# Minibinder design against an oomycete YbeY protein

The target is a YbeY/UPF0054 family metalloprotein from Oomycota, possibly one domain of a longer chain.

Target sequence: MVQVTKAFAAQLRNYPTLSARALDAQVKAMVRSIQCPGGPWDVGVMLTSDKHIQQLNRKYRDKDKPTDILSFPFHKITRPGRFPRVSSREERYLGDIYISPAYVHRQCVNGELDEDTTIEQRMSILLAHGICHLMGYDHEKDDEFERMQKAEAYILKRYTQFLPPAYTNSNTKKDEPATTE

Starting 72-residue binder: MREKIEELIEELRSSGEDDRIRRLIEILESSGGNESNIRIFLREVRKFPPDIRILLIRLYRYFSGEYVPIRR

Structure prediction before any mutation:
């Protein structure tokens, strides 16, 4: 479920093309695209301020600066991309993702991204990236990096097939992973 | 790491959800992997606000020996 924090709620109007409902539909479609077993698996997504995500980054990663995304996995997944076996509905939960749309906006306008990447396209790329982290992928080692890029591309290529018709009009960038050299 | 656990517990106790959080911490602190108690914990933790939920999950993973780092 995608939520907007109180710290960010007033700023959301500055991003009229972003919708919590549209992003929630995307997250659900992305989880379905990787063939989640037993029924729907949930992902918590928080759209929050730079200040709040900086506080989280300092608290949990010892980095006192804002960032675009932080992922908080629920399961320890030893084989990346394999859903853990769970015995209850409550365990069908991958974890939580925090994103700062203000940080993402700056990425889009500062020339850090290829060509005319829109904020909506970047948000989709980051959601796929975050879901891969919740699924146990990482990019610290060279072989891990390649596997995560492929997983991100797989999600980005497929997730639109699982969107409700009301949300199929979004323009997604081609299968370009968030993880880069 | 054990010193960080005491800080996490103290932060949770000061969060304003005292009775529910206290019971969940007691479940985690009781050793022996009681499956019934862990199931209760997992059911209840998802009902909390996100910032509290991530603290409780981090504490749960620490006690289970299955700590998972936060990623960017």
């Amino acid at each position: 479920m995608v939520q907007v924090t109180k710290a960010f709620a007033a700023q959301l109007r500055n991003y009229p093309t972003l919708s919590a409902r549209a992003l929630d539909a995307q997250v659900k479609a992305m989880v379905r695209s990787i063939q989640c077993p037993g029924g729907p698996w949930d992902v918590g997504v928080m759209l929050t301020s730079d200040k709040h995500i900086q506080q989280l980054n300092r608290k949990y990663r010892d980095k006192d600066k804002p960032t675009d995304i932080l992922s908080f996995p629920f399961h320890k997944i030893t084989r990346p991309g394999r859903f853990p076996r769970v015995s209850s509905r409550e365990e069908r939960y991958l974890g939580d993702i925090y994103i700062s749309p203000a940080y993402v906006h700056r990425q889009c306008v500062n020339g850090e991204l290829d060509e005319d990447t829109t904020i909506e396209q970047r948000m989709s790329i980051l959601l796929a990236h975050g879901i891969c982290h919740l699924m146990g992928y990482d990019h610290e080692k060279d072989d891990e990096f390649e596997r995560m890029q492929k997983a991100e591309a797989y999600i980005l290529k497929r997730y639109t097939q699982f969107l409700p018709p009301a949300y199929t009009n979004s323009n997604t960038k081609k299968d370009e992973p968030a993880t880069t050299e | 790491m054990r010193e960080k656990i005491e800080e996490l517990i103290e932060e949770l106790r000061s969060s304003g959800e005292d009775d529910r959080i206290r019971r969940l911490i007691e479940i985690l602190e009781s050793s022996g992997g009681n499956e019934s108690n862990i199931r209760i914990f997992l059911r209840e933790v998802r009902k909390f606000p996100p910032d509290i939920r991530i603290l409780l999950i981090r504490l749960y993973r620490y006690f289970s020996g299955e700590y998972v780092p936060i990623r960017r």

The site spanned the target's strands around Phe72 and Tyr98, helices bearing Tyr60, Glu90 and His133, and adjoining loops. The binder met it mainly through helices 3 and 4 and a C-terminal tail.

All structures and effects on binding here were predicted computationally, not measured. Each mutant was built from and compared with the best design so far, called the reference. Edited residues always belong to the binder.

## The tail and the central helices

Ile54 to Ala with Arg72 to Gln was computed to be strongly unfavorable. Ile54 had rested against target Tyr60, Phe72, Asp96 and Tyr98, while Arg72 had formed a salt bridge with target Asp68. The mutant could not be placed reliably, leaving the cause open.

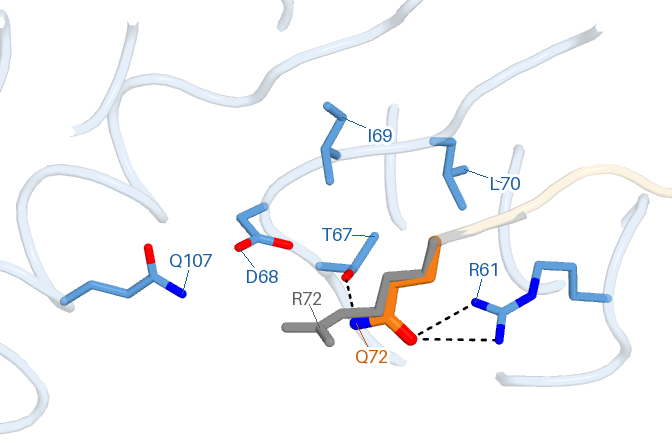
Arg72 to Gln near target Arg61, Thr67 and Asp68, with the old side chain gray, the new one orange and target residues blue. These views use one predicted model apiece and draw its polar contacts as dashes; some don't hold up in repeat predictions, and the text doesn't count them.

Leu42 to Phe, Arg71 to Tyr and Arg72 to Gln together were computed to be favorable, and this mutant became the reference. Phe42 kept leucine's contacts, including target Phe74, and added Glu90. Tyr71 gave up salt bridges to target Asp138 and Glu140 but reached Pro73, retaining the backbone pairing with Ser71. Gln72 traded the bridge to target Asp68 for a hydrogen bond to Arg61. Neutral side chains may suit the tail, though no edit was isolated.

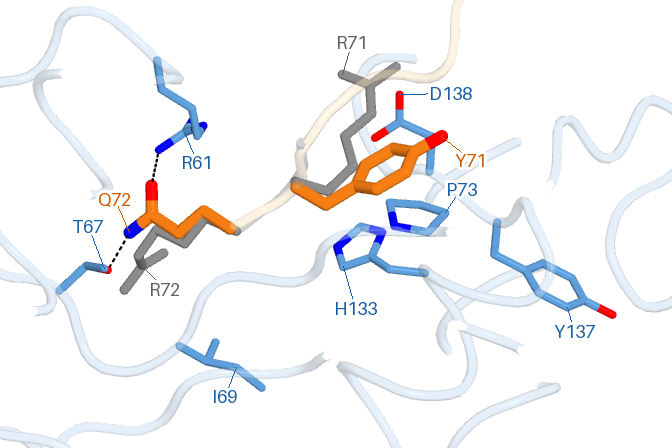
Arg72 to Gln and Arg71 to Tyr beside target Arg61, Thr67, Pro73, His133 and Asp138.

The pairing of Ile54 to Ala and Ile70 to Val was computed to be strongly unfavorable. Ala54 still reached target Phe72 but lost Tyr60 and Tyr98, whereas Val70 kept isoleucine's partners and added target Leu70. The likelier cost was the gap alanine left among the aromatic rings.

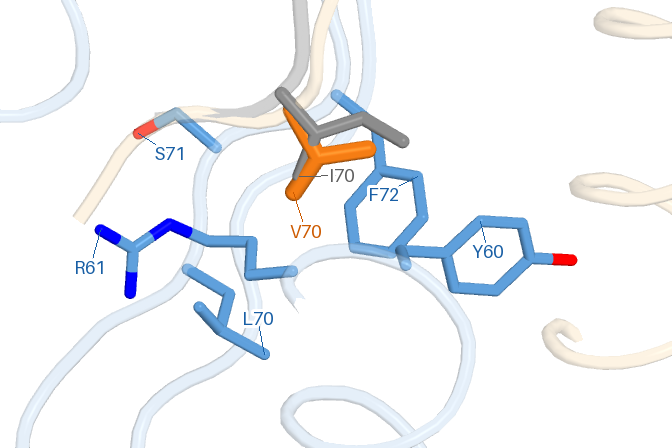
Ile70 to Val among target Tyr60, Arg61, Leu70 and Phe72.

Leu55 to Met with Arg61 to Glu was computed to be favorable and was carried forward as the reference. Met55, like leucine, only grazed target Lys59 and Tyr60. Glu61 dropped arginine's hydrogen bonds to target Phe74 and His75 without replacing them. Elsewhere, binder Lys4 gained a salt bridge to target Asp62. Contacts at the edited positions did not explain the gain.

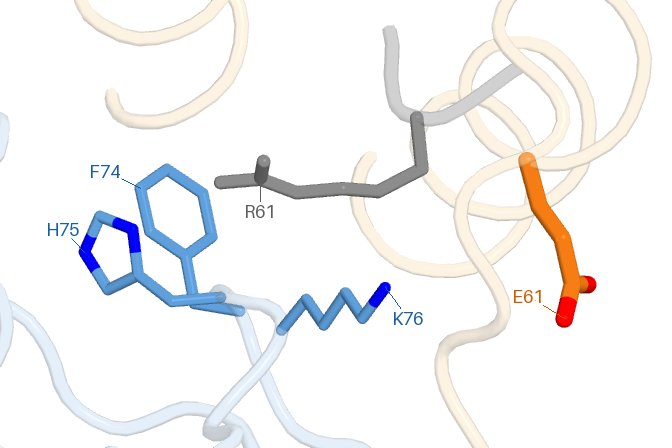
Arg61 to Glu near target Phe74, His75 and Lys76.

## Helices 3 and 4 and their neighbors

Combining Arg43 to Pro with Met55 to Gln was computed to be unfavorable. Arg43 had lain along target Ser88, Glu90 and Glu91, which proline scarcely reached; Gln55 stayed peripheral. Proline removes a positive charge from beside this acidic patch and lacks the backbone NH a helix needs, and either could have mattered.

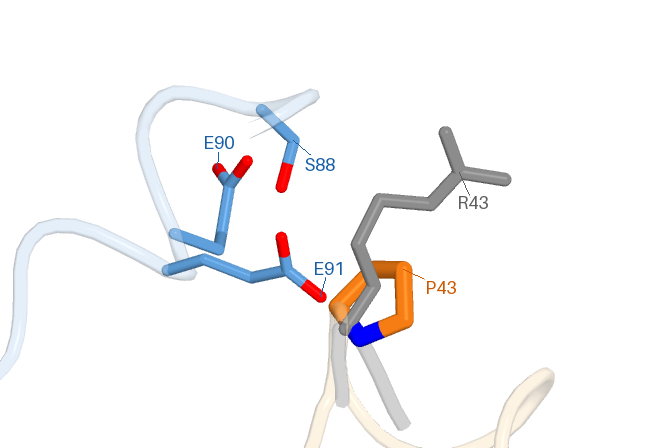
Arg43 to Pro beside target Ser88, Glu90 and Glu91.

Arg58 to Val with Glu61 to Arg was computed to be about neutral, so the reference stood. Val58 maintained contact with target Tyr60, and binder Arg61 recovered its hydrogen bond to the backbone of target Phe74. Both positions seemed to allow some latitude, unless the effects cancelled.

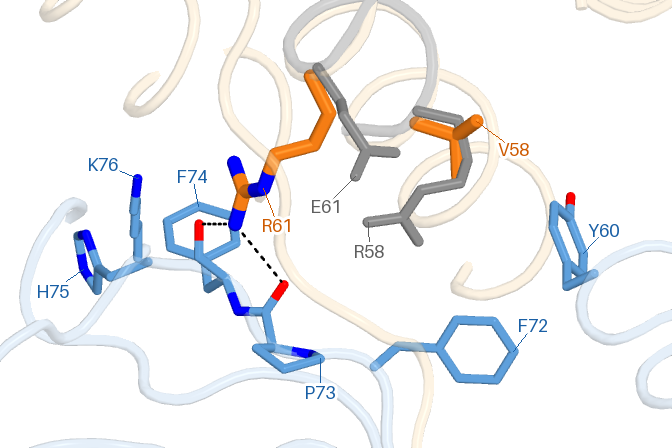
Glu61 to Arg and Arg58 to Val with target Tyr60, Phe74 and His75.

A mutant carrying Ile54 to Ala, Met55 to Ala and Ile70 to Val was computed to be unfavorable. Ala54 lost target Tyr98, while the backbones of Ala55 and Val70 gained hydrogen bonds to target Tyr60 and Arg61, respectively. These apparently did not make up for the smaller hydrophobic side chains.

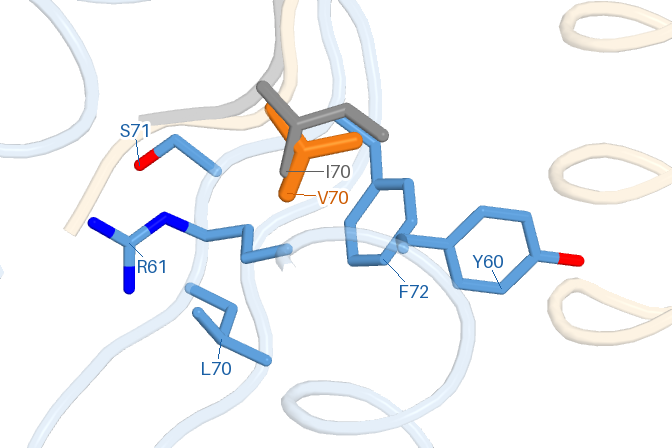
Ile70 to Val with target Tyr60, Arg61, Leu70 and Phe72.

Together, Phe48 to Ala, Ile54 to Ala and Pro69 to Glu were computed to be strongly unfavorable. Positions 48 and 69 had little contact with the target before or after. Ala54 lost target Phe72 and formed backbone hydrogen bonds to Tyr60 and Tyr98, suggesting that helix 4 had settled differently without isoleucine's bulk.

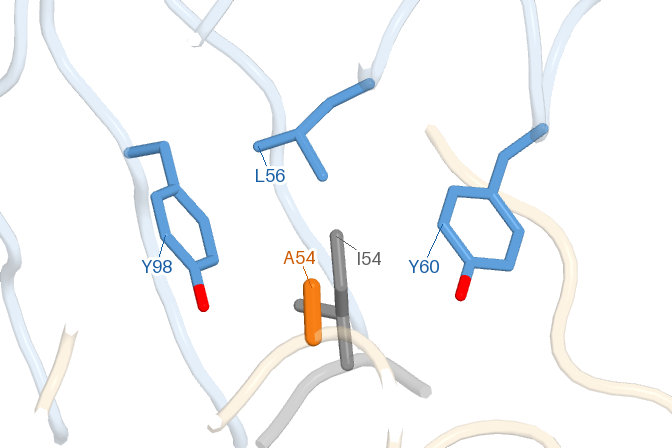
Ile54 to Ala near target Leu56, Tyr60 and Tyr98, with the old binder laid onto the new pose.

Changing Glu11 to Lys, Lys47 to Arg and Arg53 to Ala was computed to be strongly unfavorable. No dependable binding arrangement emerged. Glu11 had paired with target Lys59, and Arg53 had bridged to target Asp96 while contacting Phe74 and Tyr93. Losing these charge pairs probably mattered more than the conservative edit at the marginal position 47.

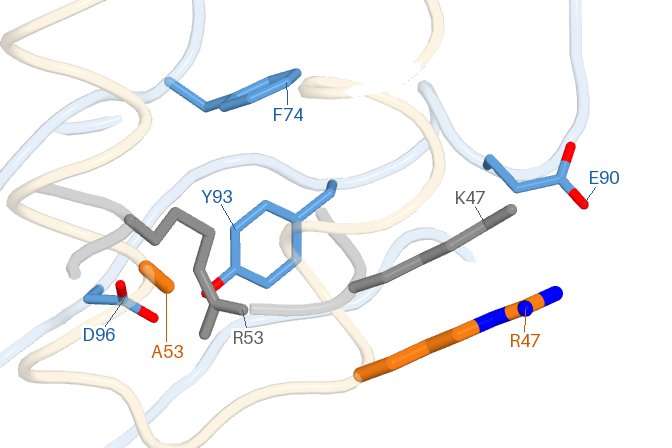
Arg53 to Ala and Lys47 to Arg near target Phe74, Glu90, Tyr93 and Asp96.

Phe48 to Ala and Pro69 to Glu, on their own, were computed to be unfavorable. Neither position gained or lost a direct contact, so they may help shape the binder itself. The penalty was smaller than when Ile54 to Ala accompanied them, pointing to a separate cost for that edit.

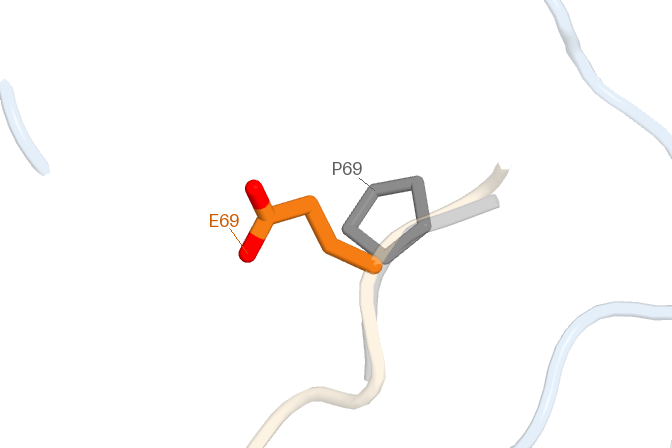
Pro69 to Glu, with no target residue close enough to be drawn.

## Contacts along the target's strands and loops

The combination of Val45 to Met, Tyr71 to Glu and Gln72 to Arg was computed to be strongly unfavorable. Its placement was too uncertain to read new contacts. Val45 had touched target Phe74, and Tyr71 had lain against target Pro73, His133 and Asp138. Methionine may have crowded its spot, or glutamate may have been repelled by Asp138.

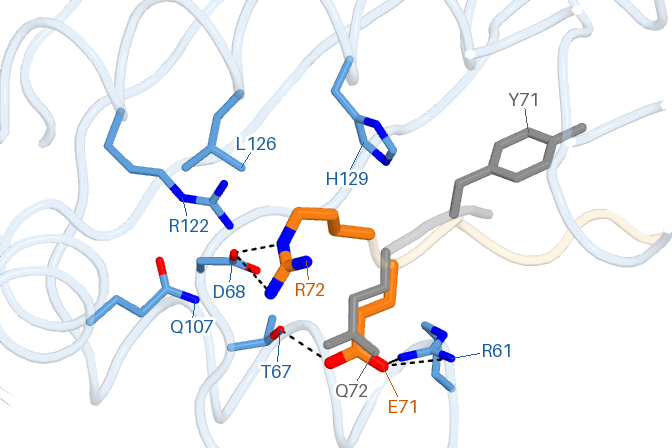
Gln72 to Arg and Tyr71 to Glu with target Arg61, Thr67, Asp68 and His129.

Ile54 to Ala alongside Glu61 to Arg was computed to be strongly unfavorable. Binder Arg61 again bonded to the backbone of target Phe74, while Ala54 lost target Tyr60. Since the arginine had appeared in a neutral mutant, the missing isoleucine was the more plausible cause.

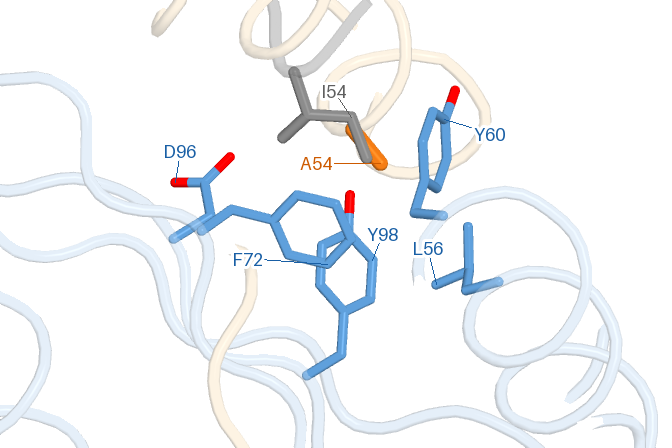
Ile54 to Ala among target Tyr60, Phe72, Asp96 and Tyr98.

With Pro50 to Ile and Ile70 to Arg, the effect was computed to be unfavorable. Ile50 extended its reach from target Met46 to Asp96 and Tyr98, but binder Asp51 lost its backbone bond to Tyr98. Arg70 lost target Tyr60 and brought a positive charge near target Arg61. Proline may also suit the start of helix 4 better.

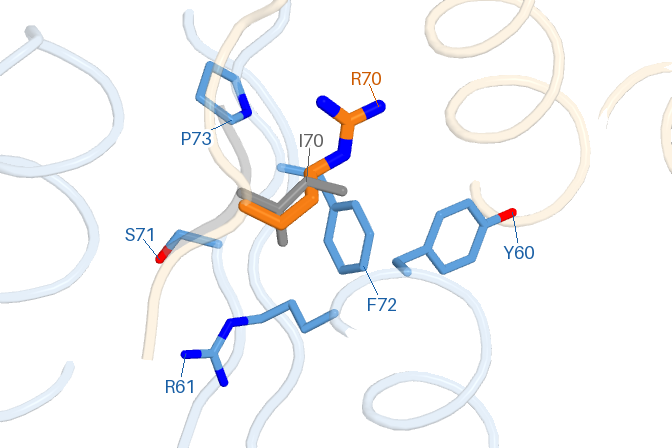
Ile70 to Arg beside target Tyr60, Arg61 and Phe72.

Arg39 to Pro, Arg43 to Lys and Glu66 to Leu were jointly computed to be strongly unfavorable. Pro39 lost arginine's faint contacts and may have distorted helix 3. Lys43 only brushed target Glu90, despite keeping the charge, and Leu66 could not form glutamate's salt bridge to target Lys76.

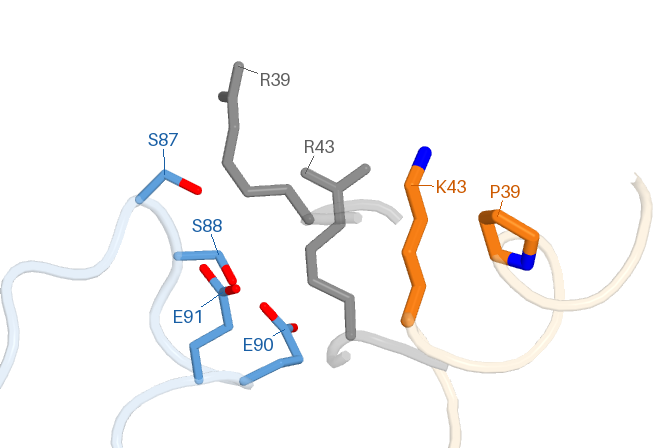
Arg43 to Lys and Arg39 to Pro near target Ser87, Ser88, Glu90 and Glu91.

Introducing Asp51 to Ile, Ile70 to Ser and Gln72 to Asn was computed to be unfavorable. Ile51 touched target Tyr98 but no longer hydrogen-bonded to it, and Ser70 lost target Tyr60. The shorter Asn72 kept its bonds to target Thr67, His129 and His133 but not to Arg61. Any of these losses could have contributed.

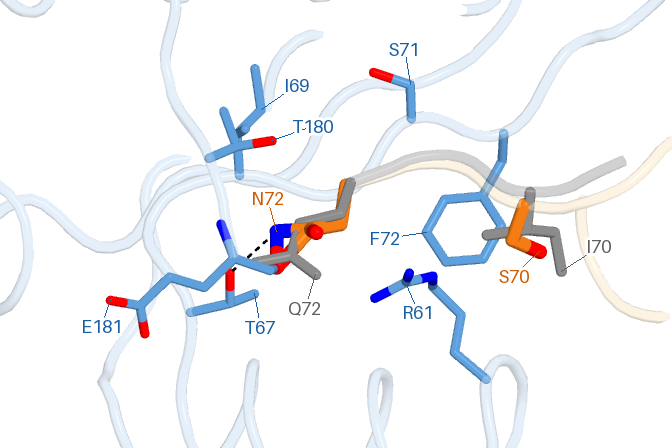
Gln72 to Asn and Ile70 to Ser with target Arg61, Thr67 and Phe72.

Lys4 to His with Arg46 to Phe was computed to be strongly unfavorable. His4 lost the salt bridge to target Asp62. Phe46 stayed against target Tyr93 but gave up the bridge to Asp42 and the bond to the Glu90 backbone. A ring apparently could not replace arginine's polar contacts, though both edits removed a charge.

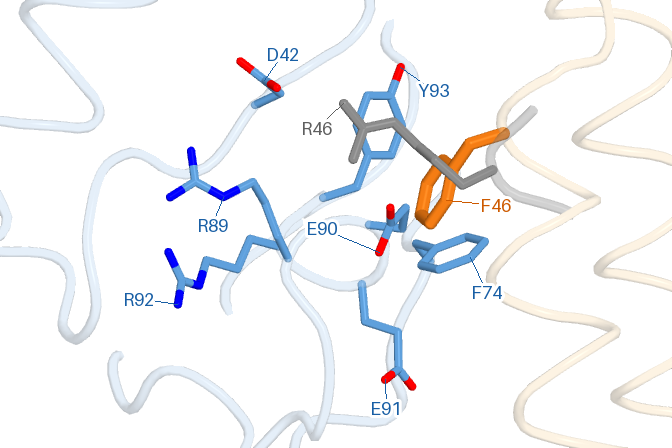
Arg46 to Phe among target Asp42, Glu90 and Tyr93.

Arg53 to Tyr plus Arg58 to Glu was computed to be strongly unfavorable. The prediction gave no trustworthy complex. Tyrosine cannot reproduce the salt bridge from Arg53 to target Asp96, a likely liability, although placing glutamate where Arg58 had touched target Tyr60 may also have hurt.

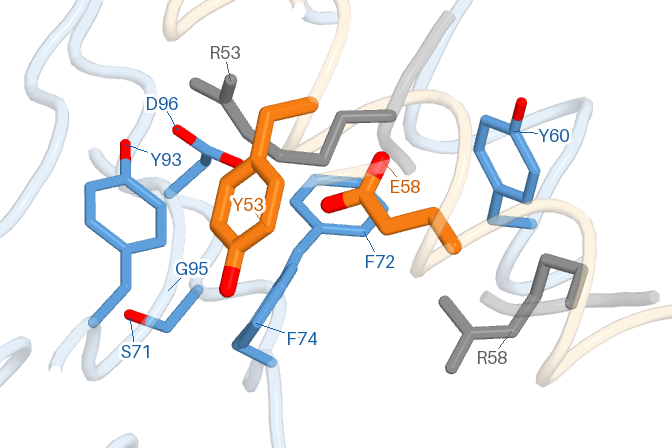
Arg53 to Tyr and Arg58 to Glu near target Tyr60, Tyr93 and Asp96, with the mutant laid onto the earlier design's pose.

Making Phe42 to Leu, Arg58 to His and Tyr71 to Phe was computed to be strongly unfavorable. Every edited residue kept its partners, including target Phe74 for Leu42 and target Tyr60 for His58. Binder Lys4 lost its bridge to target Asp62, but milder mutants had lost it too, so the contacts did not explain the size of the drop.

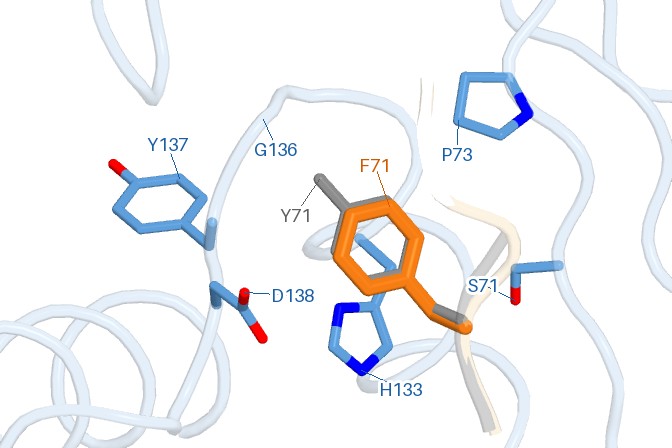
Tyr71 to Phe beside target Ser71, Pro73, His133 and Asp138.

## The complete interface

The best design carried Leu42 to Phe, Leu55 to Met, Arg61 to Glu, Arg71 to Tyr and Arg72 to Gln. It was computed to be much more favorable than the start, with a confidently predicted interface.

Final binder: MREKIEELIEELRSSGEDDRIRRLIEILESSGGNESNIRIFFREVRKFPPDIRIMLIRLYEYFSGEYVPIYQ

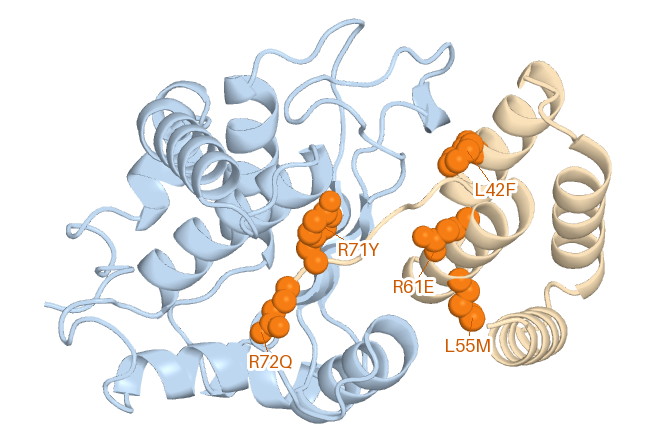
The whole final complex, with the target pale blue, the binder pale orange and side chains that differ from the start as orange spheres.

The predictions favored hydrophobic bulk against the target's aromatic residues. The best-supported case was binder Ile54, among target Tyr60, Phe72 and Tyr98. Binder Ile70 also covered target Tyr60 and Phe72, while binder Phe42, Val45 and Ile57 met target Phe74.

Around that core they favored complementary charges, though these positions were only tested in combination. Binder Arg43, Arg46 and Arg53 faced target Glu90, Asp42 and Asp96, respectively, and binder Glu11 and Glu66 paired with target Lys59 and Lys76. Binder Asp51 supplied hydrogen bonds to target Tyr98. In the tail, the preferred combination was an aromatic Tyr71, backbone-paired with target Ser71, and a neutral, polar Gln72 reaching target Arg61 and Thr67.

The predictions argued against shrinking binder Ile54, replacing binder Arg46 or Arg53, putting polar residues at position 70 and inserting proline into helix 3. They also cautioned against treating binder Phe48 and Pro69 as free to change simply because they made so little contact with the target.